User: The target is an SseB family protein from Bradymonadales.

Target sequence: MAAQEIRDHLARAKRAPTTQNLETLWRAVFMLQAWYFLPATDAEGPSHPSVTLVEGQAWLLAFTNVRRVKEFARAAKRVNTKDEMFLLVLDPLQSIERIREAGEHIEGVIFNIGSDETFRTTTEALEGFARHFGLPLS

Starting binder: QLLFNDPEELERYLKEEFGGNPEEREKLREKAKKLMAFFDSPEYKEKARKAKERLAKVRMDSDDDDDDELEYIDQ

Here is the predicted structure of the unmutated complex.
């Protein structure tokens, strides 16, 4: 249900990036139970989300579901010798706070990199959507 | 494309993608250093702990649509 909704909303927003279509997409993303992140290390223990450079800017990698994380981990060879992977799980509000804390160090967040459902937003735009939806940002 | 988990990998990326612009390479190197220092900082680690960020493990052969197969790791 949620994955299908995001796929449909994303396709609509790509065809016509109106304020309404972007709002509909991001509302669905913020209503997810959790966002998933690929840890920077492939070992058990404390880690931080993975970051990539795109056009000279740092982007934090996030995923809308476990399938998307596994697909990317396979392609990037981030699978351990036991055919397992680690991931970080955090609800949307806390995820946005963590992204904000990275502040000037990153440009924003990329969701579902390496798939046909990839989309991204700057930290500032993400904060704007969260405030629009009434999330209690600190 | 590139996950910056390894200093050697970062340096290779900078030389391959920005080899013709030393000033741009140095700017990116400094940005990456500041980002890594932020992730290593006590402030980041404390906030990650307070944010209830959970580490989980999943088998690659599990059902891709089944979030219930996550094994949460007590940190």
């Amino acid at each position: 249900m949620a994955a299908q909704e995001i796929r449909d909303h994303l396709a609509r927003a790509k065809r016509a990036p109106t304020t309404q279509n972007l709002e509909t997409l991001w509302r669905a993303v913020f209503m997810l139970q959790a966002w998933y992140f690929l840890p920077a290390t492939d070992a058990e223990g404390p880690s931080h989300p993975s970051v990539t450079l795109v056009e000279g800017q740092a982007w934090l990698l996030a995923f809308t579901n476990v399938r998307r994380v596994k697909e990317f981990a396979r392609a990037a060879k981030r699978v351990n010798t036991k055919d397992e992977m680690f991931l970080l799980v955090l609800d949307p509000l806390q995820s946005i706070e963590r992204i904000r804390e990275a502040g000037e160090h990153i440009e924003g967040v990329i969701f579902n990199i390496g798939s046909d459902e990839t989309f991204r937003t700057t930290t500032e735009a993400l904060e704007g959507f969260a405030r629009h939806f009434g999330l209690p940002l600190s | 494309q590139l996950l910056f988990n390894d200093p050697e990998e970062l340096e290779r990326y900078l030389k391959e993608e920005f080899g013709g612009n030393p000033e741009e390479r140095e700017k990116l190197r400094e940005k990456a250093k500041k980002l890594m220092a932020f992730f290593d900082s006590p402030e980041y680690k404390e906030k990650a702990r307070k944010a209830k960020e959970r580490l989980a493990k999943v088998r690659m052969d599990s059902d891709d649509d089944d979030d219930d197969e996550l094994e949460y790791i007590d940190q």

Model: All structures and binding effects here are model predictions, with nothing measured experimentally.

User: What do the binder mutations F38S and D65E do in the first trial?

Model: Together they are predicted to weaken binding, so the starting design remains the current lead. Binder F38, in helix 2, lies against target E101, A102 and H105, whereas serine only grazes H105. In a binder loop, E65 gains a salt bridge to target R67. Losing the ring probably outweighs that gain, though the trial cannot separate them.

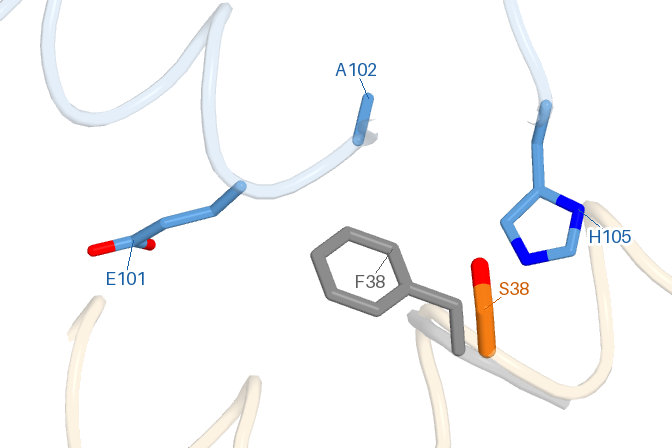
F38S beside target E101, A102 and H105, with the old side chain gray, the new one orange and target residues blue. Each close-up shows one of several predicted models, with close polar atoms joined by dashes; the text goes by what most predictions agree on, which may be fewer bonds.

User: What about L55F with D63Y?

Model: The pair scores level with the current lead and is not kept. On the binder's strand, F55 retains leucine's contacts with target E44, G45, F86 and L88 and adds P39, so there seems to be room for a ring. Binder loop position 63 only brushes target K70 with either side chain.

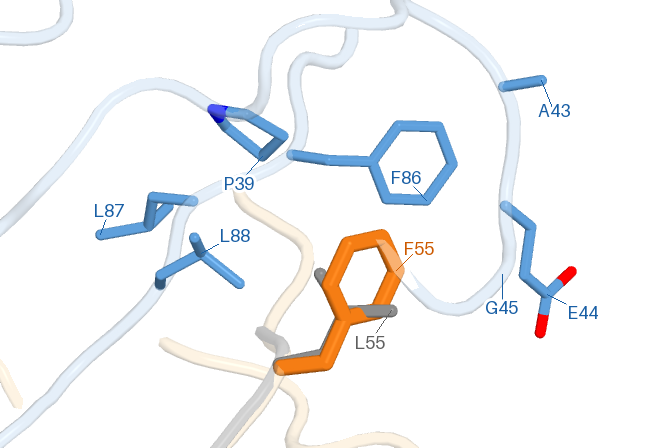
L55F among target P39, E44, G45, F86 and L88.

User: How does V58R fare?

Model: It is predicted to bind far worse. Binder V58, on the strand, pairs its backbone with target M85 and nestles against K70, M85 and L87. With arginine, the binder cannot be placed reliably. A long, charged side chain plausibly fits badly in this partly hydrophobic spot beside a lysine.

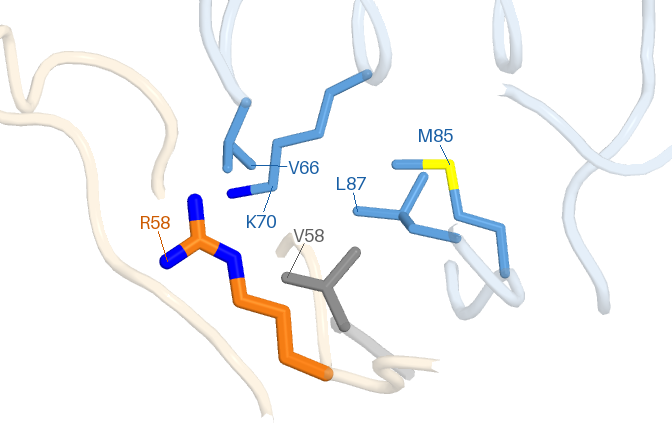
V58R with target V66, K70, M85 and L87.

User: And D64E?

Model: Predicted binding is essentially unchanged, and the current lead stays. Both acids touch target R67 from a binder loop, but glutamate loses aspartate's salt bridge to target K70. That suggests the bridge contributes little.

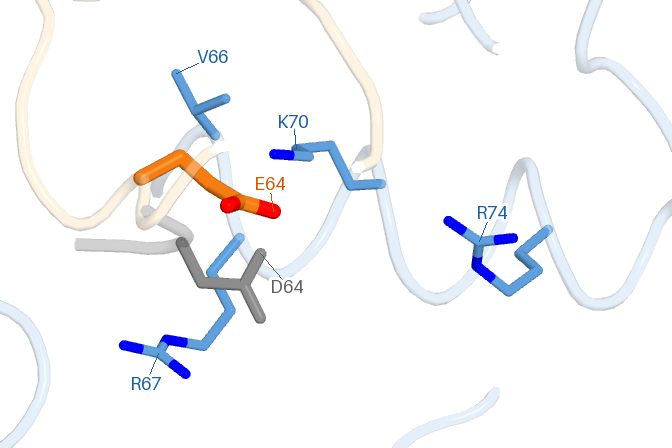
D64E near target R67, K70 and R74.

User: What happens with F38M and F39N together?

Model: They score far below the current lead. In binder helix 2, F38 covers target E101, A102 and H105, while F39 meets target H48 and V51. The mutant has no dependable predicted arrangement, so its contacts are unknown. Replacing both rings, one with a polar amide, may remove a hydrophobic anchor.

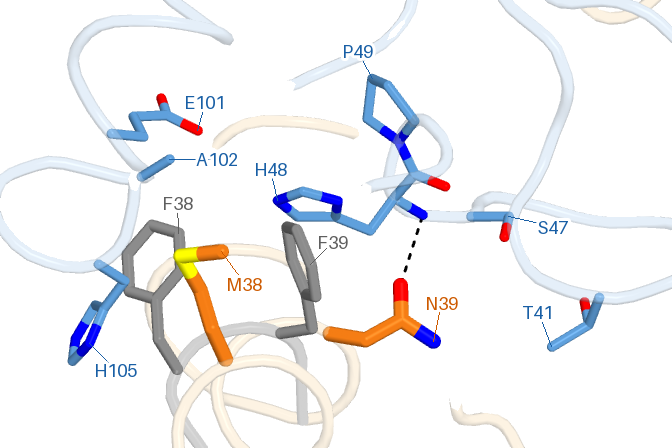
F38M and F39N with target H48, E101, A102 and H105.

User: What does F4V do?

Model: F4V is predicted to strengthen binding and becomes the current lead. In the binder's N-terminal loop, phenylalanine touches target V51 and L53. Valine keeps both, adds target T52 and forms a backbone hydrogen bond with V51. The smaller, beta-branched residue may let the loop settle alongside the target's strand. Farther away, binder Y44 gains a backbone hydrogen bond to target R98, and binder A51 shifts from target R98 to Q94.

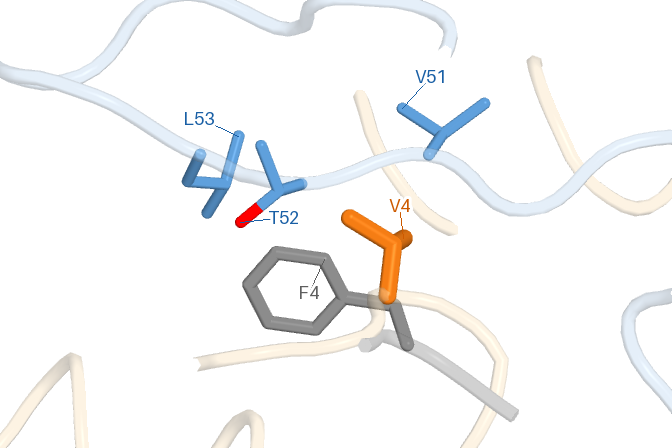
F4V alongside target V51, T52 and L53.

User: With F4V carried forward, what about R54Y and D64E?

Model: This combination is predicted to bind much worse. Binder strand position 54 keeps its backbone bond to target V89, but E64 gives up the contact with target R67 and the bridge to K70. Binder Y13 and Y44 also lose hydrogen bonds to target G56 and R98, respectively. Since D64E alone is neutral in the starting design, suspicion falls on R54Y or the pairing.

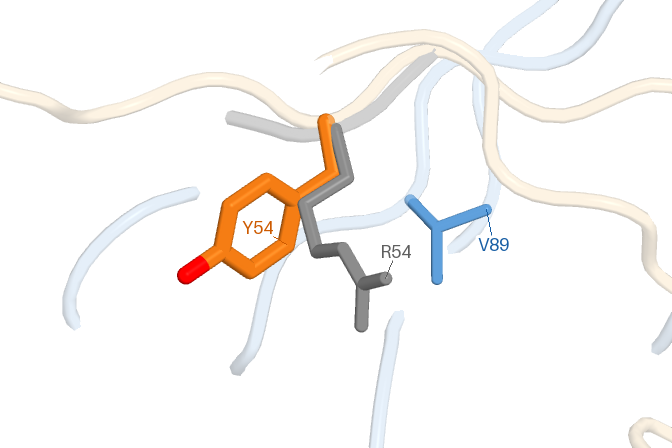
R54Y next to target V89.

User: How about A56Q with D67R?

Model: They score below the current lead. On the binder's strand, Q56 preserves the backbone bond to target L87 but moves its packing from L87 to V89. Binder loop residue 67, previously just skimming target V66, gains a backbone hydrogen bond to target Y36. Meanwhile, binder M36 leaves target H48 and binder Y44 leaves target R98. Either mutation could be responsible.

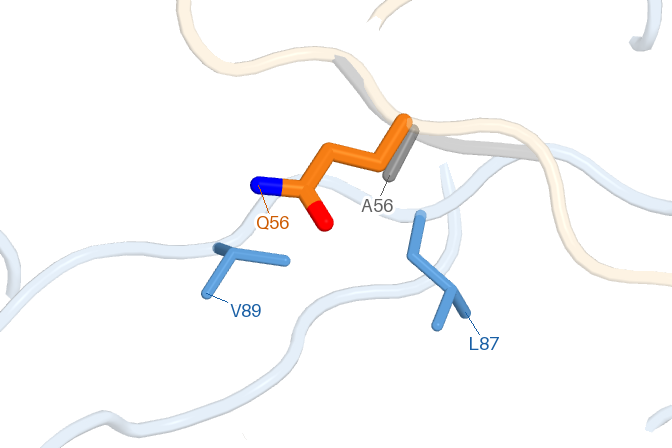
A56Q with target L87 and V89.

User: And A56I on its own?

Model: It is predicted to weaken binding. Isoleucine keeps alanine's backbone bond and packing with target L87 and also reaches V89. However, binder V58 loses contact with target K70, and binder helix 3 loses interactions with target Q94 and R98. Extra bulk here may nudge the binder out of position, which would also fit the glutamine trial.

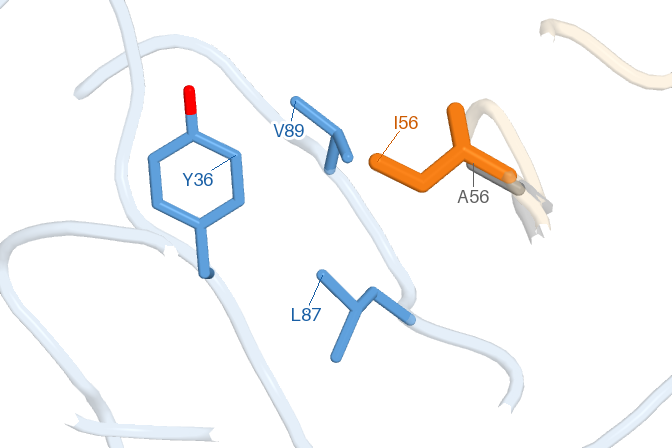
A56I near target Y36, L87 and V89.

User: What comes of L28I plus Y44L?

Model: That design is predicted to bind worse. In binder helix 2, position 28 touches target G56 either way. In helix 3, Y44 rests against target H48 and R98, with a backbone hydrogen bond to R98, and leucine exchanges all this for contact with target E101. The missing tyrosine is the likelier cause, though it is not tested alone.

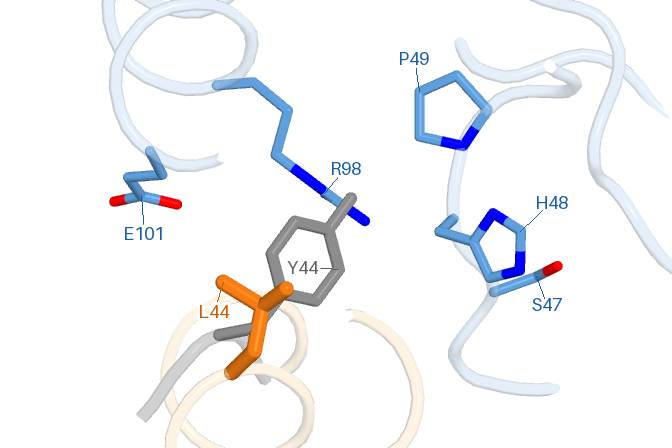
Y44L among target H48, R98 and E101.

User: What about L28H?

Model: It scores about the same as the current lead and is not adopted. Histidine still sits against target G56 and adds a hydrogen bond to its backbone, while binder Y13 gains one to the backbone of target E55. These bonds may simply replace ones otherwise made with water.

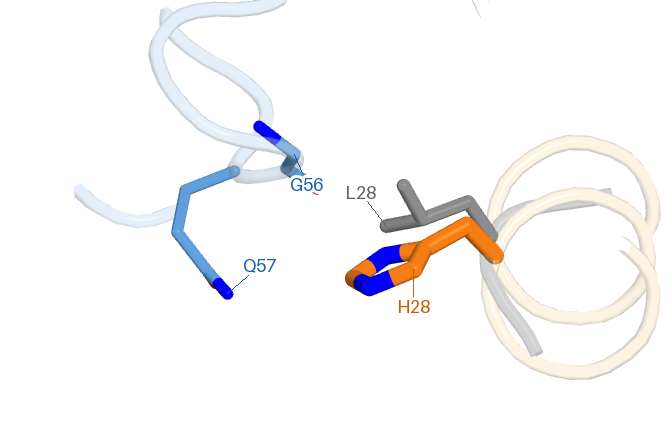
L28H beside target G56 and Q57.

User: How do K47R and A48G do?

Model: The pair is predicted to weaken binding. In binder helix 3, R47 still touches target E101 but lacks lysine's salt bridge, and position 48 hardly reaches target R98 before or after. The lost bridge could matter, as could glycine's tendency to destabilize helices.

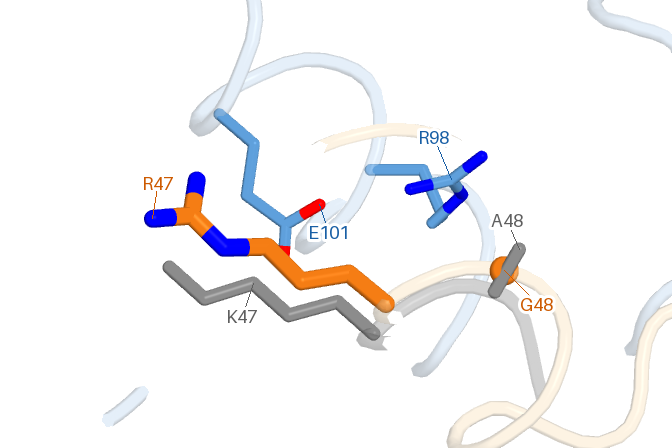
K47R and A48G with target R98 and E101.

User: What does F38M do alone?

Model: It leaves predicted binding about where it is, so F38 stays. Methionine holds on to target A102 and H105 while losing E101, suggesting that a sizeable nonpolar side chain can replace the ring. That points toward F39N in the earlier pair, although that design lacks F4V. Binder K47 also loses its bridge to target E101 here, at no evident cost.

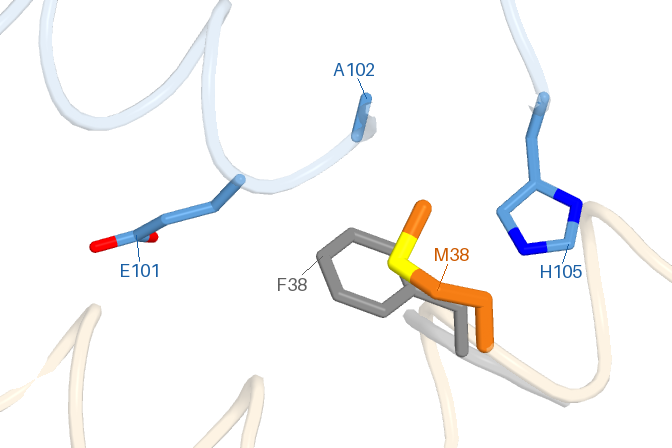
F38M beside target E101, A102 and H105.

User: And R59N?

Model: The prediction shows no real change, and the current lead stands. From the binder's strand, arginine makes only glancing contact with target K70, K82, D83 and E84, and asparagine does the same with K70 and D83. This side chain appears to contribute little.

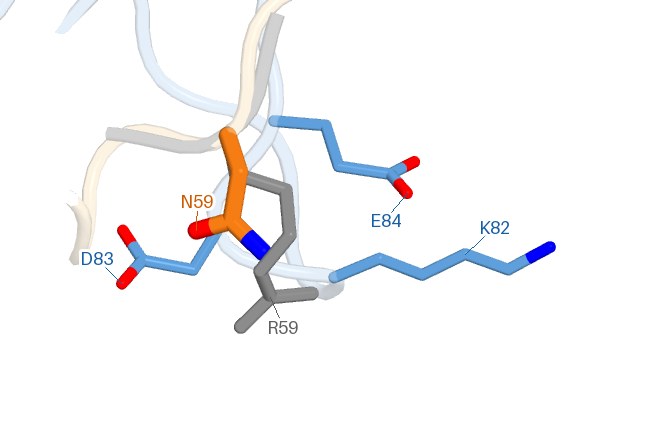
R59N near target K82, D83 and E84.

User: What happens with L3Q and A48F?

Model: They are predicted to weaken binding sharply. In the binder's N-terminal loop, L3 leans on target R78, whereas glutamine only skims it and nearby residues. In helix 3, F48 reaches target P46, S47, L88 and R98, far more than alanine does, but binder M36, Y44 and A51 each lose an interaction. The ring may wedge the helices away, although L3Q could share the blame.

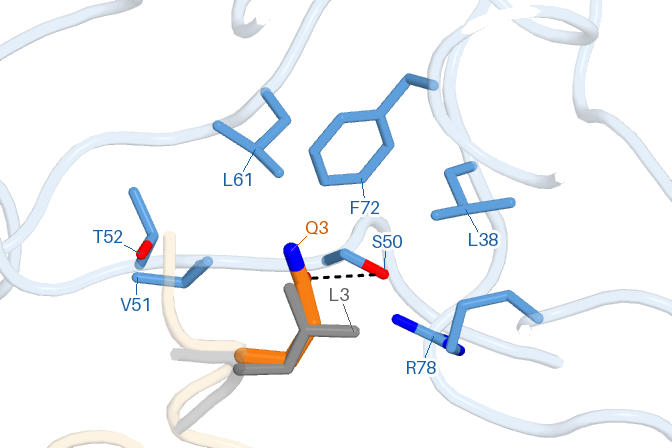
L3Q among target V51, T52, F72 and R78.

User: What about E53L with K57R?

Model: This design scores above the current lead and replaces it. In the loop before the binder's strand, leucine keeps glutamate's contact with target L88 and adds L90, matching a hydrophobic patch. On the strand, R57 retains lysine's contacts with target E84 and F86 and forms salt bridges to E44 and E84, plausibly through its broad guanidinium group. Neither mutation can be credited alone. The gain comes even though binder Y44 loses its hold on target R98.

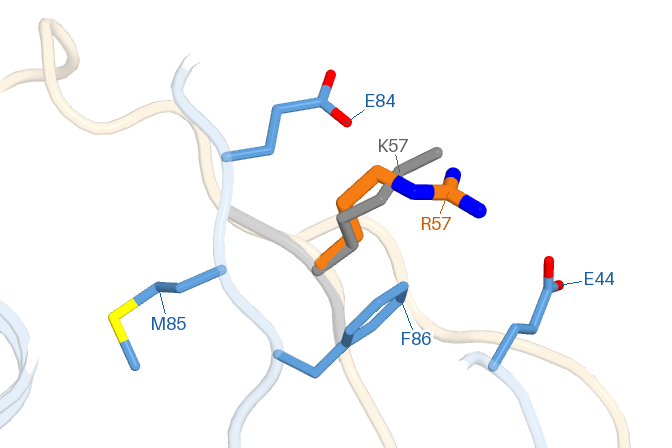
K57R with target E44, E84 and F86.

User: On that background, how do R54Y and D64E fare?

Model: They again score far below the current lead. Binder Y54 keeps the backbone bond to target V89. Binder E64 touches target R67 and bonds to its backbone, but loses the K70 bridge and approaches the like-charged target E71. As before, binder Y13 loses its bond to target G56. Arginine at binder position 54 may matter, but its contacts do not explain why.

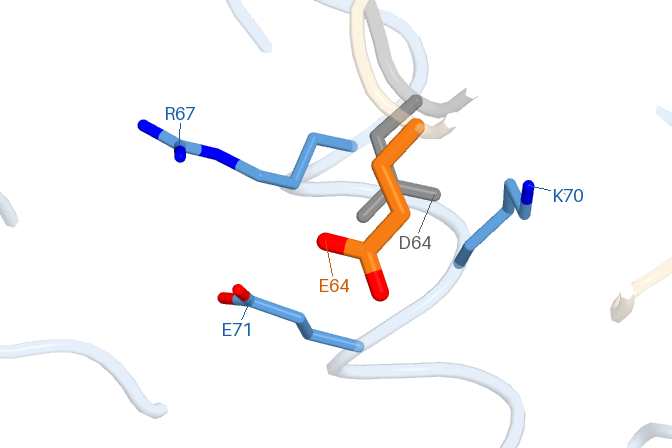
D64E near target R67, K70 and E71.

User: What does Y13F do?

Model: The mutant is predicted to bind worse. In binder helix 1, the ring still meets target L53, but without the hydroxyl it loses the hydrogen bonds to the backbone of target E55 and G56. Binder L2 and V4 also lose some packing. The hydroxyl probably helps fasten this region to the target's loop.

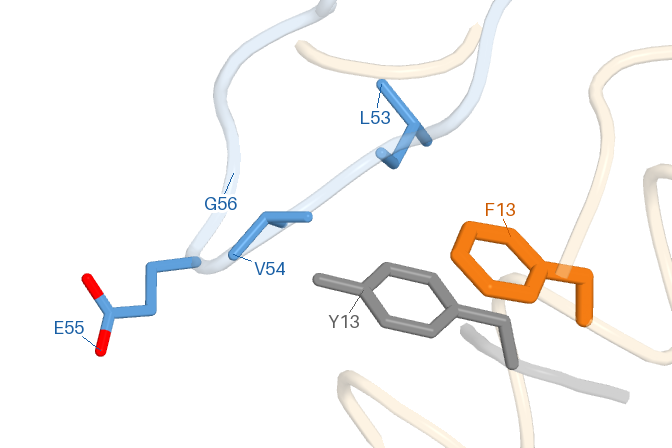
Y13F beside target L53, E55 and G56.

User: And N5D with L55R?

Model: Together they score below the current lead. In the binder's N-terminal loop, D5 still touches target A40 but loses the hydrogen bond to its backbone, consistent with aspartate lacking asparagine's donor group. On the strand, R55 keeps target L88 but loses E44, G45 and F86. Either loss could account for the drop.

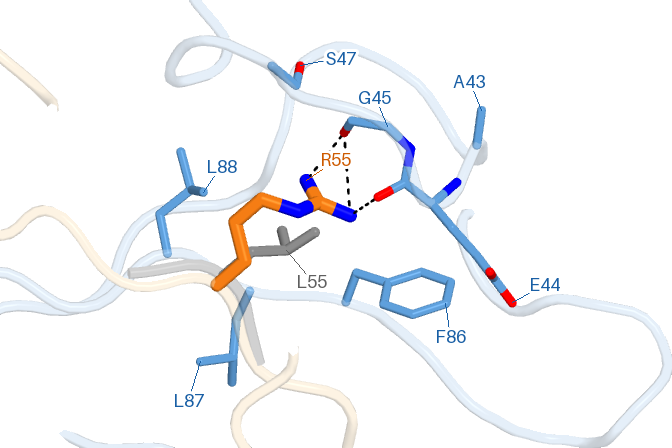
L55R among target E44, G45, F86 and L88.

User: Which design is best overall?

Model: The one carrying F4V, E53L and K57R. It is predicted to bind far better than the starting design, and its interface is modelled with confidence.

Final binder: QLLVNDPEELERYLKEEFGGNPEEREKLREKAKKLMAFFDSPEYKEKARKAKLRLARVRMDSDDDDDDELEYIDQ

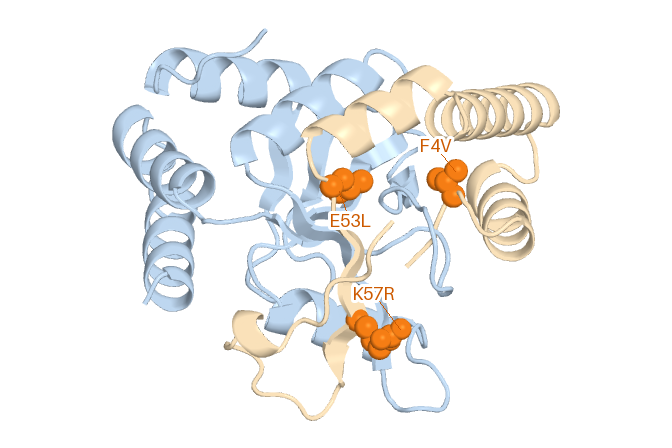
The final complex, with the target pale blue, the binder pale orange and the side chains changed by F4V, E53L and K57R as orange spheres.

User: What does this target want from a binder?

Model: The predictions favor a binder strand whose residues 54, 56 and 58 pair with the backbone of target V89, L87 and M85. Along it, they prefer arginine at 54, leucine or phenylalanine at 55, a small alanine at 56 and valine at 58. As a pair, binder L53 suits target L88 and L90, and binder R57 suits the acidic target E44 and E84.

Near the binder's N-terminus, they favor a compact valine at 4 against target V51 to L53, and tyrosine at 13 for its hydroxyl. Binder positions 38 and 39 appear to need large nonpolar side chains facing target A102, H105, H48 and V51, with Y44 probably best retained.

The predictions argue against arginine at binder 58, bulk at 56 and phenylalanine at 13. Paired trials also caution, less directly, against small polar residues at 38 or 39, glycine or phenylalanine at 48, tyrosine at 54 and arginine at 55. A side chain that adds contacts locally can still lower predicted binding, so each mutation is best judged across the whole interface.